# Binding a DUF6970 domain with a nanobody

The site on this target, a DUF6970 domain-containing protein from Hymenobacteraceae, poses a mixed chemical problem. Glycine-rich loops offer backbone groups, scattered charges and exposed nonpolar side chains, while a neighbouring helix and strands present aromatic rings. A binder has to cover the greasy parts without burying polar groups that have no partner.

Target sequence: MKKEILTLLFAISFLTGCEDLDIAPGVPNCLEDKIKTLKKMSPCDTGNSVREFSFQDETVYVLSPGNCLRDGSAEVIDSDCNTLGKLGGLAGNDEINGVVFHTNATFVRTVWED

Starting nanobody (VHH): QVKLQESGGGLVQPGGSLRLSCASSVPISSINRVGWYRQAPGKQRELVAGISPSGSTLYADSVKGRFTISRDDAKNTVFLQMNSLTTEDTAVYYCNAFKWEGEFFVHYWGQGTQVTVSS

Folding the sequences together gives this model.
Amino acid sequence: MKKEILTLLFAISFLTGCEDLDIAPGVPNCLEDKIKTLKKMSPCDTGNSVREFSFQDETVYVLSPGNCLRDGSAEVIDSDCNTLGKLGGLAGNDEINGVVFHTNATFVRTVWED
Amino acid sequence: QVKLQESGGGLVQPGGSLRLSCASSVPISSINRVGWYRQAPGKQRELVAGISPSGSTLYADSVKGRFTISRDDAKNTVFLQMNSLTTEDTAVYYCNAFKWEGEFFVHYWGQGTQVTVSS
């Protein structure tokens, strides 16, 4: 197989339209699939985000849809991408693990946003 | 930031009705969910009903079919129509705004209005 054929195959692969997400380094590998799901399910073109927090001495991530939907909810996941709970919704939930999230979590960084 | 003012509480006989109002200092279209909570003496505060800007509603099982939450965006006011009241409905009723403030959802509480159901 000659170099020209391999170069063409790489060009075709790049033309298949997989978009790279600009995700901060040092996050769980499973987060990319979570972000793709958030973008697919969110009706908002922009304002979707994933933010990293320290909560109960653990790293957690808050997956927030954009606020173009005012009755949306934000999923909270651990570093293995297991769901710990959801914030928001009609129930007005502000607790994760039985404690109020915003008074018990420390913001670390935004790891992704569109 | 959000200030809430309840009104419409009072004394009512069993089987009677009351209509609570919650006036907001900001457009209620900007609030992710307005809810009514209640707290009886010695009990935990509980969610009674909630309404979103799209008009979606949620009710506690104990009030379904008897209570109706509604909104009037032009008046920046949310209402709780309470019908077929029983003594178990006696509580302080609190309006609550649940709003996204950029990084967190925040609860804003009114001062409460007393509802007393007794013969």

No experimental measurements are involved, so every structure and binding effect here is a computational prediction. Residues are numbered sequentially along each chain, not by an antibody scheme. Replacements are always in the binder, and each candidate is built on, and compared with, the running best.

## 1. F104M

With F104M in CDR3, predicted binding is unchanged. The phenylalanine lies against target F53, F101 and H102, whereas methionine keeps only H102. Binder E103 meanwhile gains contact with target F107, which may offset the loss. The starting design remains the running best.

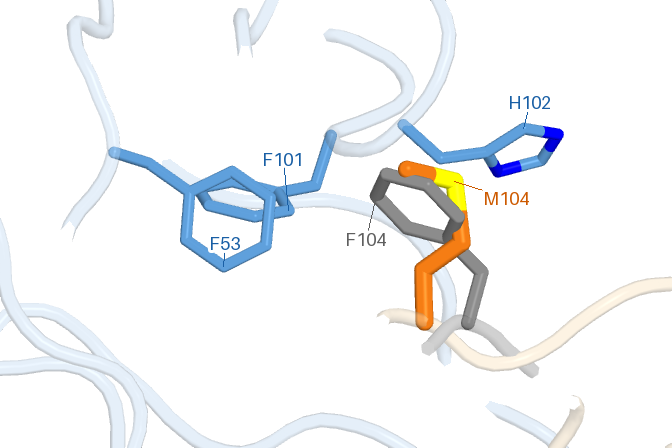
F104M with target F53, F101 and H102, showing the old side chain in gray, the new one in orange and target residues in blue. Each close-up shows one of several predicted models, with close polar atoms joined by dashes; a bond that most other predictions lack is treated as absent in the text.

## 2. L58R

L58R, in CDR2, is predicted to diminish binding. The leucine rests on target L90, a simple nonpolar pairing. With arginine the model finds no reliable pose, so there are no new contacts to read, but a charged group is plausibly a poor neighbour for that leucine. L58 stays.

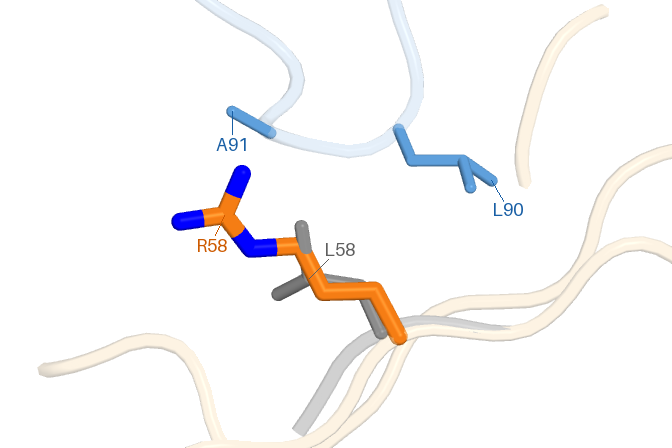
L58R beside target L90 and A91.

## 3. L58Q

L58Q also comes out behind in the prediction. Again the leucine that meets target L90 is removed, and again the pose is uncertain. Glutamine is polar but neutral, which suggests that the difficulty is polarity in general and not just charge. The running best is unaltered.

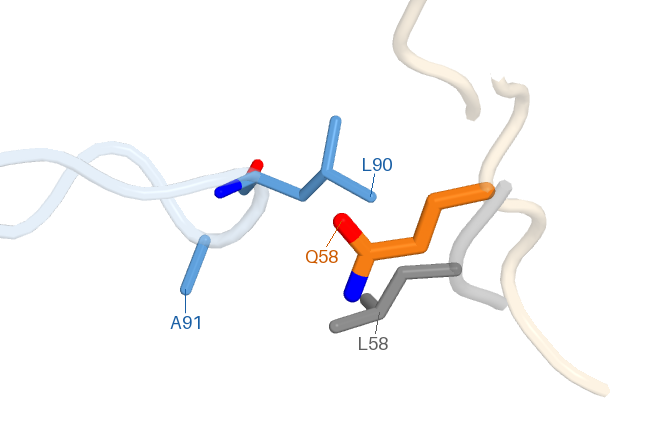
L58Q beside target L90 and A91.

## 4. V106I

V106I in CDR3 is predicted to boost binding by a large margin. Valine makes no lasting contact with the target, while isoleucine reaches H102 in the target's helix. Binder E103 also settles against target F53 and F107. The extra carbon probably fills a gap while preserving the branched shape, and may help seat the surrounding loop. This candidate becomes the running best.

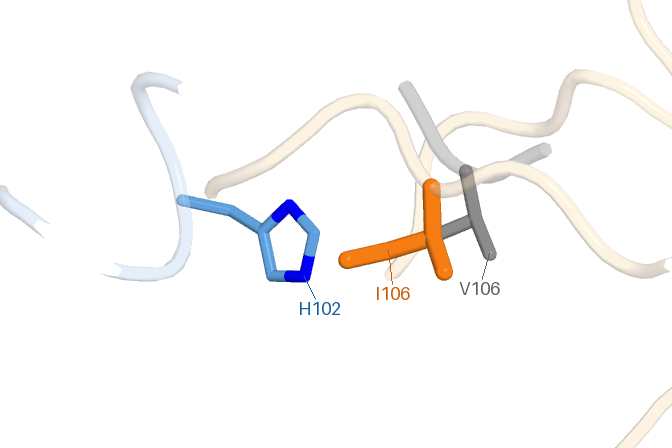
V106I with target H102.

## 5. S52N

S52N in CDR2 leaves predicted binding about level. Serine hydrogen-bonds to target D71, whereas asparagine simply leans on D71 and L90. Hydrogen bonds from binder S54 to target D71 and from the backbone of binder S29 to target R70 also disappear. The added packing may balance these losses, but S52 is retained.

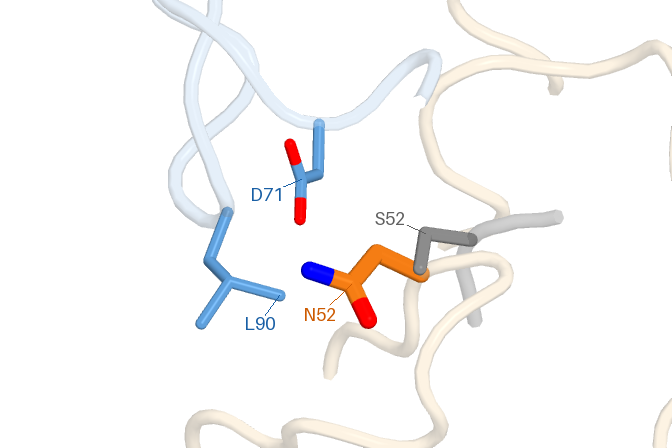
S52N with target D71 and L90.

## 6. L58M

For L58M, the prediction is essentially the same as for the running best. Leucine here touches target L90 and A91, and methionine holds on to L90. Set beside arginine and glutamine, this suggests that position 58 needs nonpolar character more than an exact shape. The replacement is not carried forward.

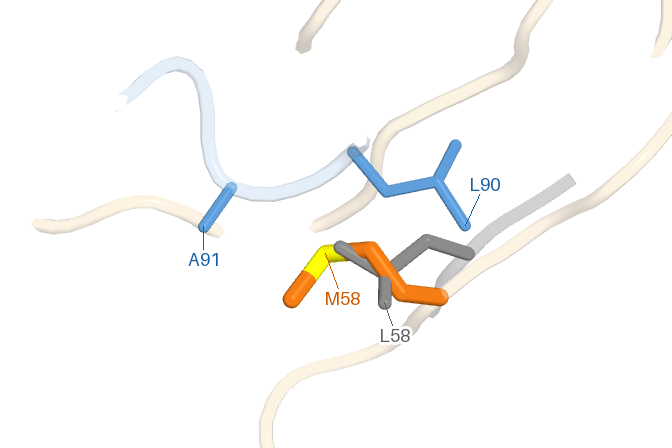
L58M with target L90 and A91.

## 7. E103Y

E103Y in CDR3 is predicted to strengthen binding greatly. Glutamate and tyrosine touch the same target strand residues, R51, F53 and F107, so the difference presumably lies in the quality of the contact. A ring offers a broad face to phenylalanines and to arginine's flat guanidinium group, while a carboxylate is costly to shield from water. Y103 joins I106 in the running best.

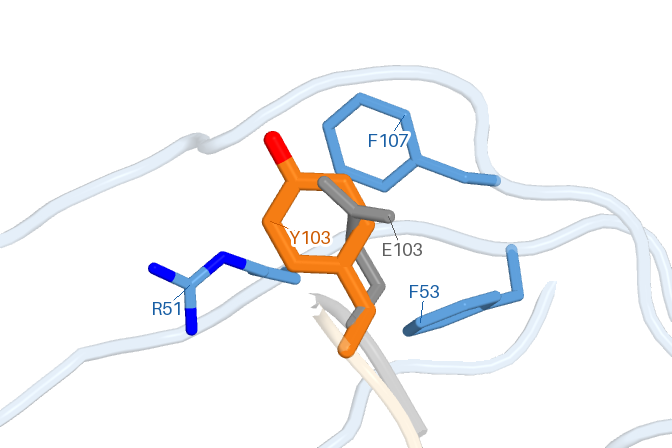
E103Y with target R51, F53 and F107.

## 8. W100Y + F105K

With W100Y + F105K, both in CDR3, predicted binding is sharply reduced. Beforehand, binder W100 only grazes target S64 and N67, while binder F105 lies on target L87 and G88. Afterwards no dependable pose emerges. Putting a charged lysine on that nonpolar surface is the likelier cause, though neither replacement is tested alone. Both are dropped.

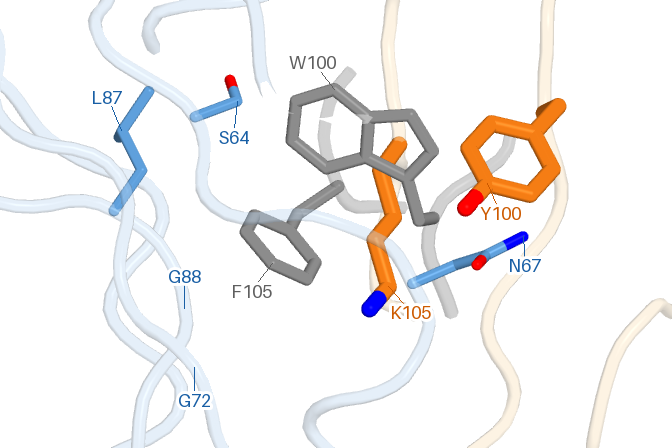
W100Y + F105K with target S64, N67, G72, L87 and G88.

## 9. N32Q

N32Q in CDR1 is predicted to weaken binding. Asparagine hydrogen-bonds to target N67 and to the backbone of target R70, and also packs against R70. Glutamine sustains none of this, probably because its extra methylene carries the amide out of position. Binder W100 gains contact with target S64, while binder F98 loses target N93. N32 is kept.

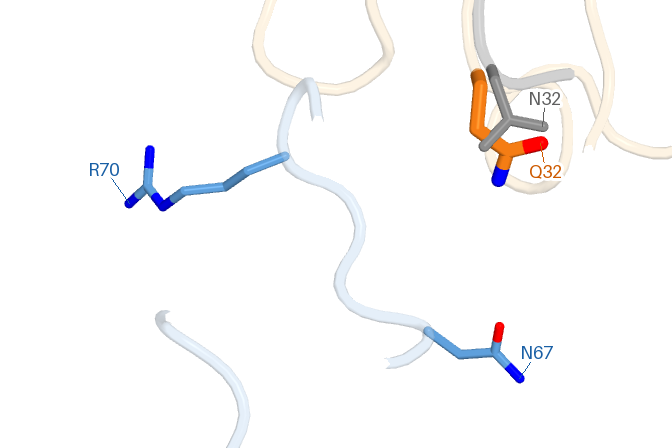
N32Q with target N67 and R70.

## 10. K99L + W100F + Y103E

The CDR3 combination K99L + W100F + Y103E comes out ahead in the prediction. Position 99 has no stable target contact as either lysine or leucine. Binder F100 packs against target R51, where tryptophan only brushed target S64 and N67. The restored E103 forms a salt bridge with target R51 and still touches target F53 and F107.

Since tyrosine alone was much preferred at 103, the other replacements may be outweighing its loss, or making glutamate a better fit. Their shares cannot be separated. All three enter the running best.

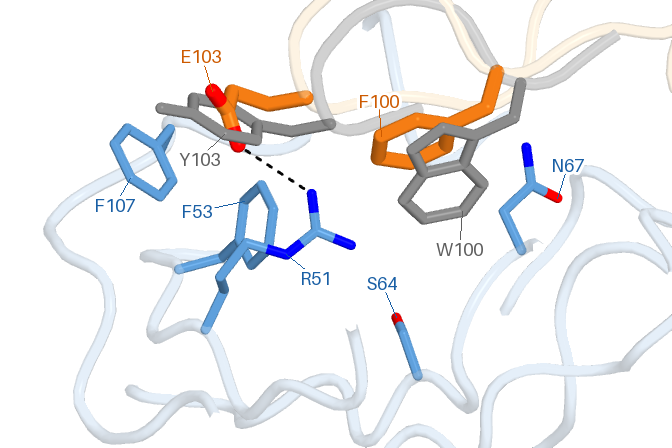
W100F + Y103E with target R51, F53, S64, N67 and F107.

## 11. N32W

N32W makes the nanobody far less likely to bind, by the model. Tryptophan spreads over target N67, R70, D71 and G72 and hydrogen-bonds to the G72 backbone. However, asparagine's bonds to N67 and the R70 backbone are gone, and binder S52 no longer packs on target D71. Wider coverage apparently cannot substitute for a small, well-placed amide, and the candidate is set aside.

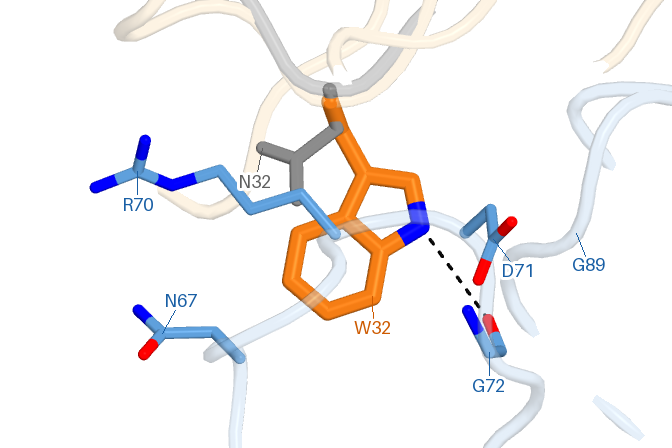
N32W with target N67, R70, D71, G72 and G89.

## 12. G55R + F100W

G55R + F100W is predicted to diminish binding. Position 55, in CDR2, makes no persistent target contact before or after. At 100, phenylalanine's packing on target R51 gives way to glancing contacts with target R51, V62, S64, N67 and A74. Binder E103 gains packing on target R51, but binder S52 and F104 lose theirs on target D71 and A105, respectively.

The larger ring may fit less well, or removing glycine may strain CDR2. Neither replacement is adopted.

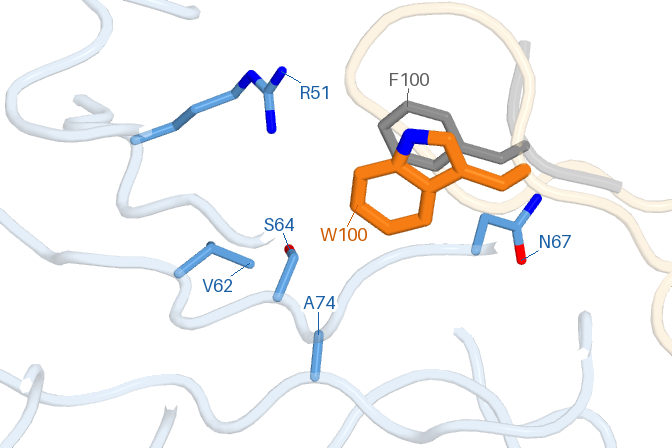
F100W with target R51, V62, S64, N67 and A74.

## 13. N32R

With N32R, predicted binding is greatly reduced. Arginine keeps the packing on target R70 and the hydrogen bond to its backbone, but loses the bond to target N67. It also brings positive charge close to R70. Glutamine, tryptophan and arginine are all larger than asparagine and all give up N67, pointing to a need for precise reach. N32 stays.

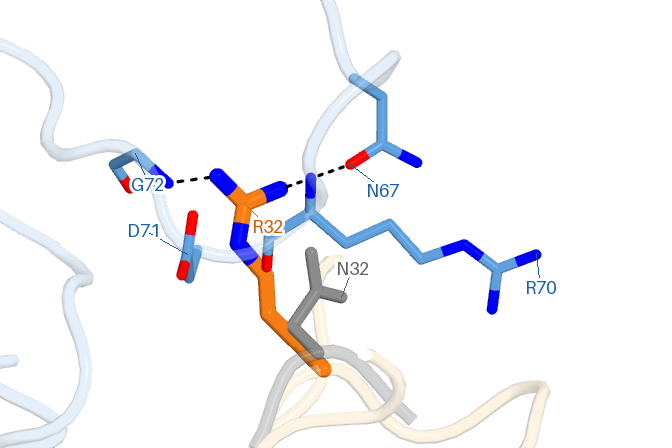
N32R with target N67, R70, D71 and G72.

## 14. S56R + E103Y

Predicted binding is improved by S56R + E103Y. In CDR2, serine's hydrogen bond to target D71 becomes a salt bridge, and the long arginine packs along target D71 and L90. In CDR3, tyrosine gives up glutamate's salt bridge with target R51 but lies against target R51, F53 and F107.

Tyrosine's earlier showing makes it a likely contributor, while R56 is chemically well matched but never isolated. The pair is carried into the running best.

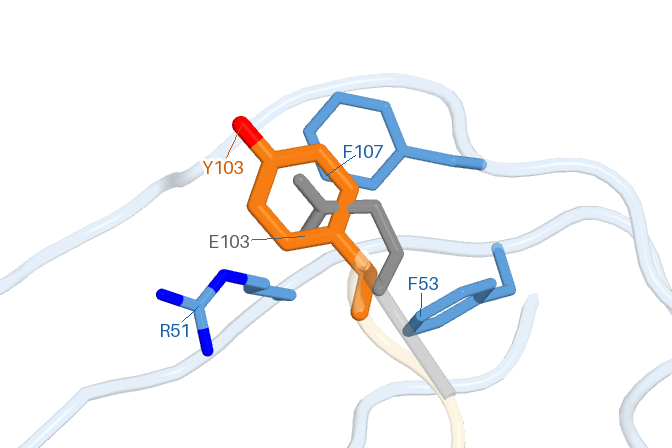
E103Y with target R51, F53 and F107.

## 15. S54G

S54G in CDR2 has no appreciable effect on predicted binding. Serine's hydrogen bond to target D71 is lost, and glycine makes no consistent contact in its place. The bond looks dispensable, perhaps because binder S52 and R56 also engage that aspartate. With nothing gained, S54 remains.

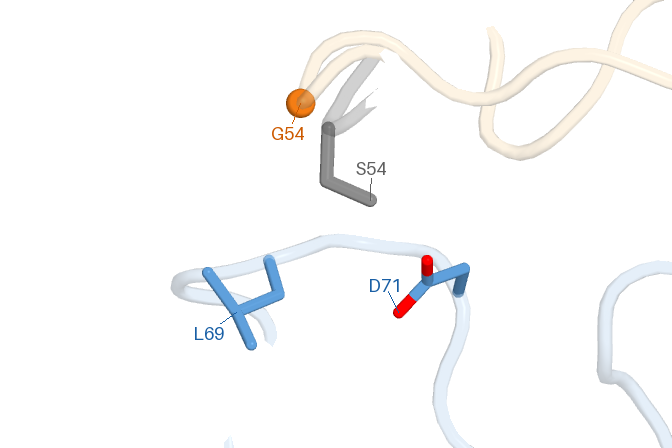
S54G with target L69 and D71.

## 16. F104G

F104G falls far behind in the prediction. Phenylalanine covers target F53, F101, H102 and A105, while glycine scarcely reaches H102. Removing the side chain probably leaves this patch uncovered and loosens CDR3. Methionine was tolerated in the starting design, so nonpolar bulk may matter more than the ring itself. F104 is retained.

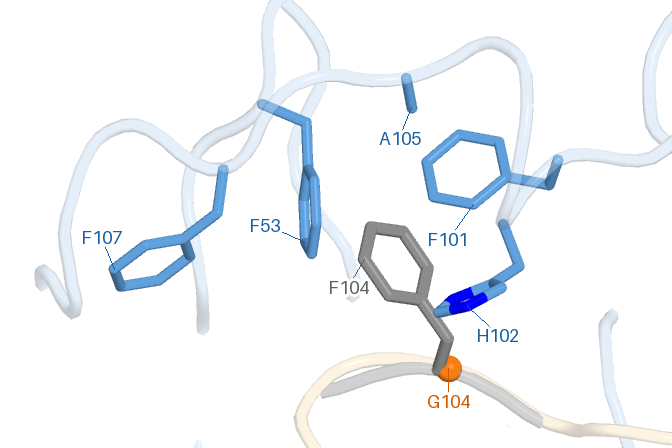
F104G with target F53, F101, H102, A105 and F107.

## 17. I51T + P53I + F100G

I51T + P53I + F100G is predicted to weaken binding. In CDR2, position 51 skims target L90 either way, while proline's packing on target R70 becomes a faint isoleucine contact with target L69. Binder F100, by now only lightly touching target R51, becomes a glycine that grazes target N67.

CDR3 contacts shift too. Binder Y103 trades target F107 for F101, and the backbone of binder F105 bonds to target H102, but binder F104 leaves target F53 and F101. Losing a proline and adding a glycine could loosen both loops, though no single replacement can be blamed. The running best stands.

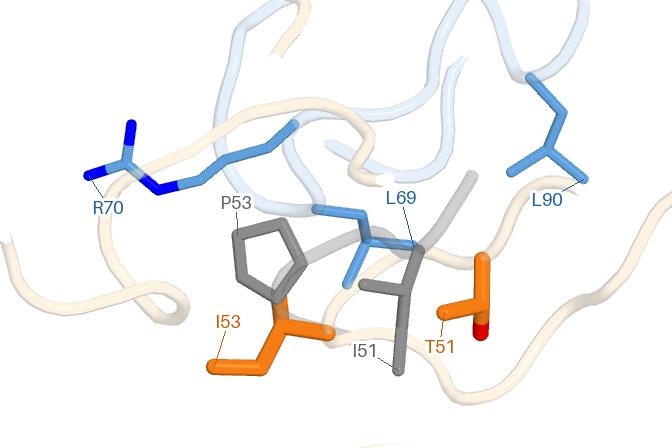
I51T + P53I with target L69, R70 and L90.

## What this target wants from a binder

The best design overall is candidate 14, which differs from the start by S56R + K99L + W100F + E103Y + V106I. It is predicted to bind much more strongly than the starting nanobody, with a confidently modelled interface.

Final sequence: QVKLQESGGGLVQPGGSLRLSCASSVPISSINRVGWYRQAPGKQRELVAGISPSGRTLYADSVKGRFTISRDDAKNTVFLQMNSLTTEDTAVYYCNAFLFEGYFFIHYWGQGTQVTVSS

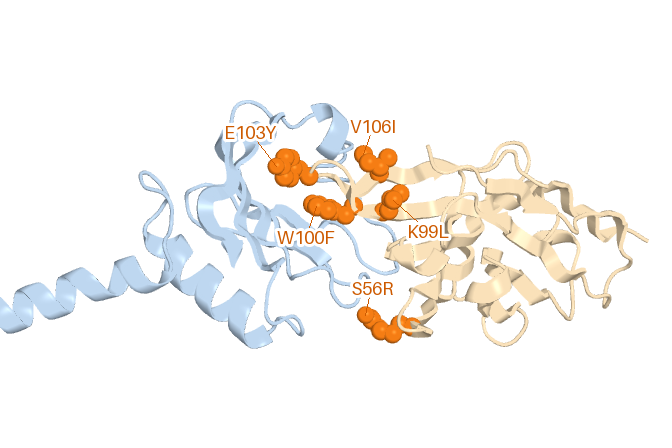
The whole final complex, with the target in pale blue, the binder in pale orange and side chains that differ from the start as orange spheres.

The predictions favor large, uncharged CDR3 side chains on the target's aromatic patch: tyrosine at 103 against target R51, F53 and F107, nonpolar bulk at 104, and isoleucine at 106 against target H102. Binder F98, F105 and H107 cover the target loop running from L87 to D94, although none is varied alone. L99 and F100 arrive together, so their individual value is uncertain.

On the polar loop, the predictions favor asparagine at 32, bridging target N67 and the R70 backbone. Target D71 is met by binder S52, S54 and R56, with room for variation at 52 and 54. Next to target L90, position 58 suits leucine or methionine.

The replacements to avoid, by the model, are larger residues at 32, polar or charged ones at 58, glycine at 104 and, less certainly, lysine at 105.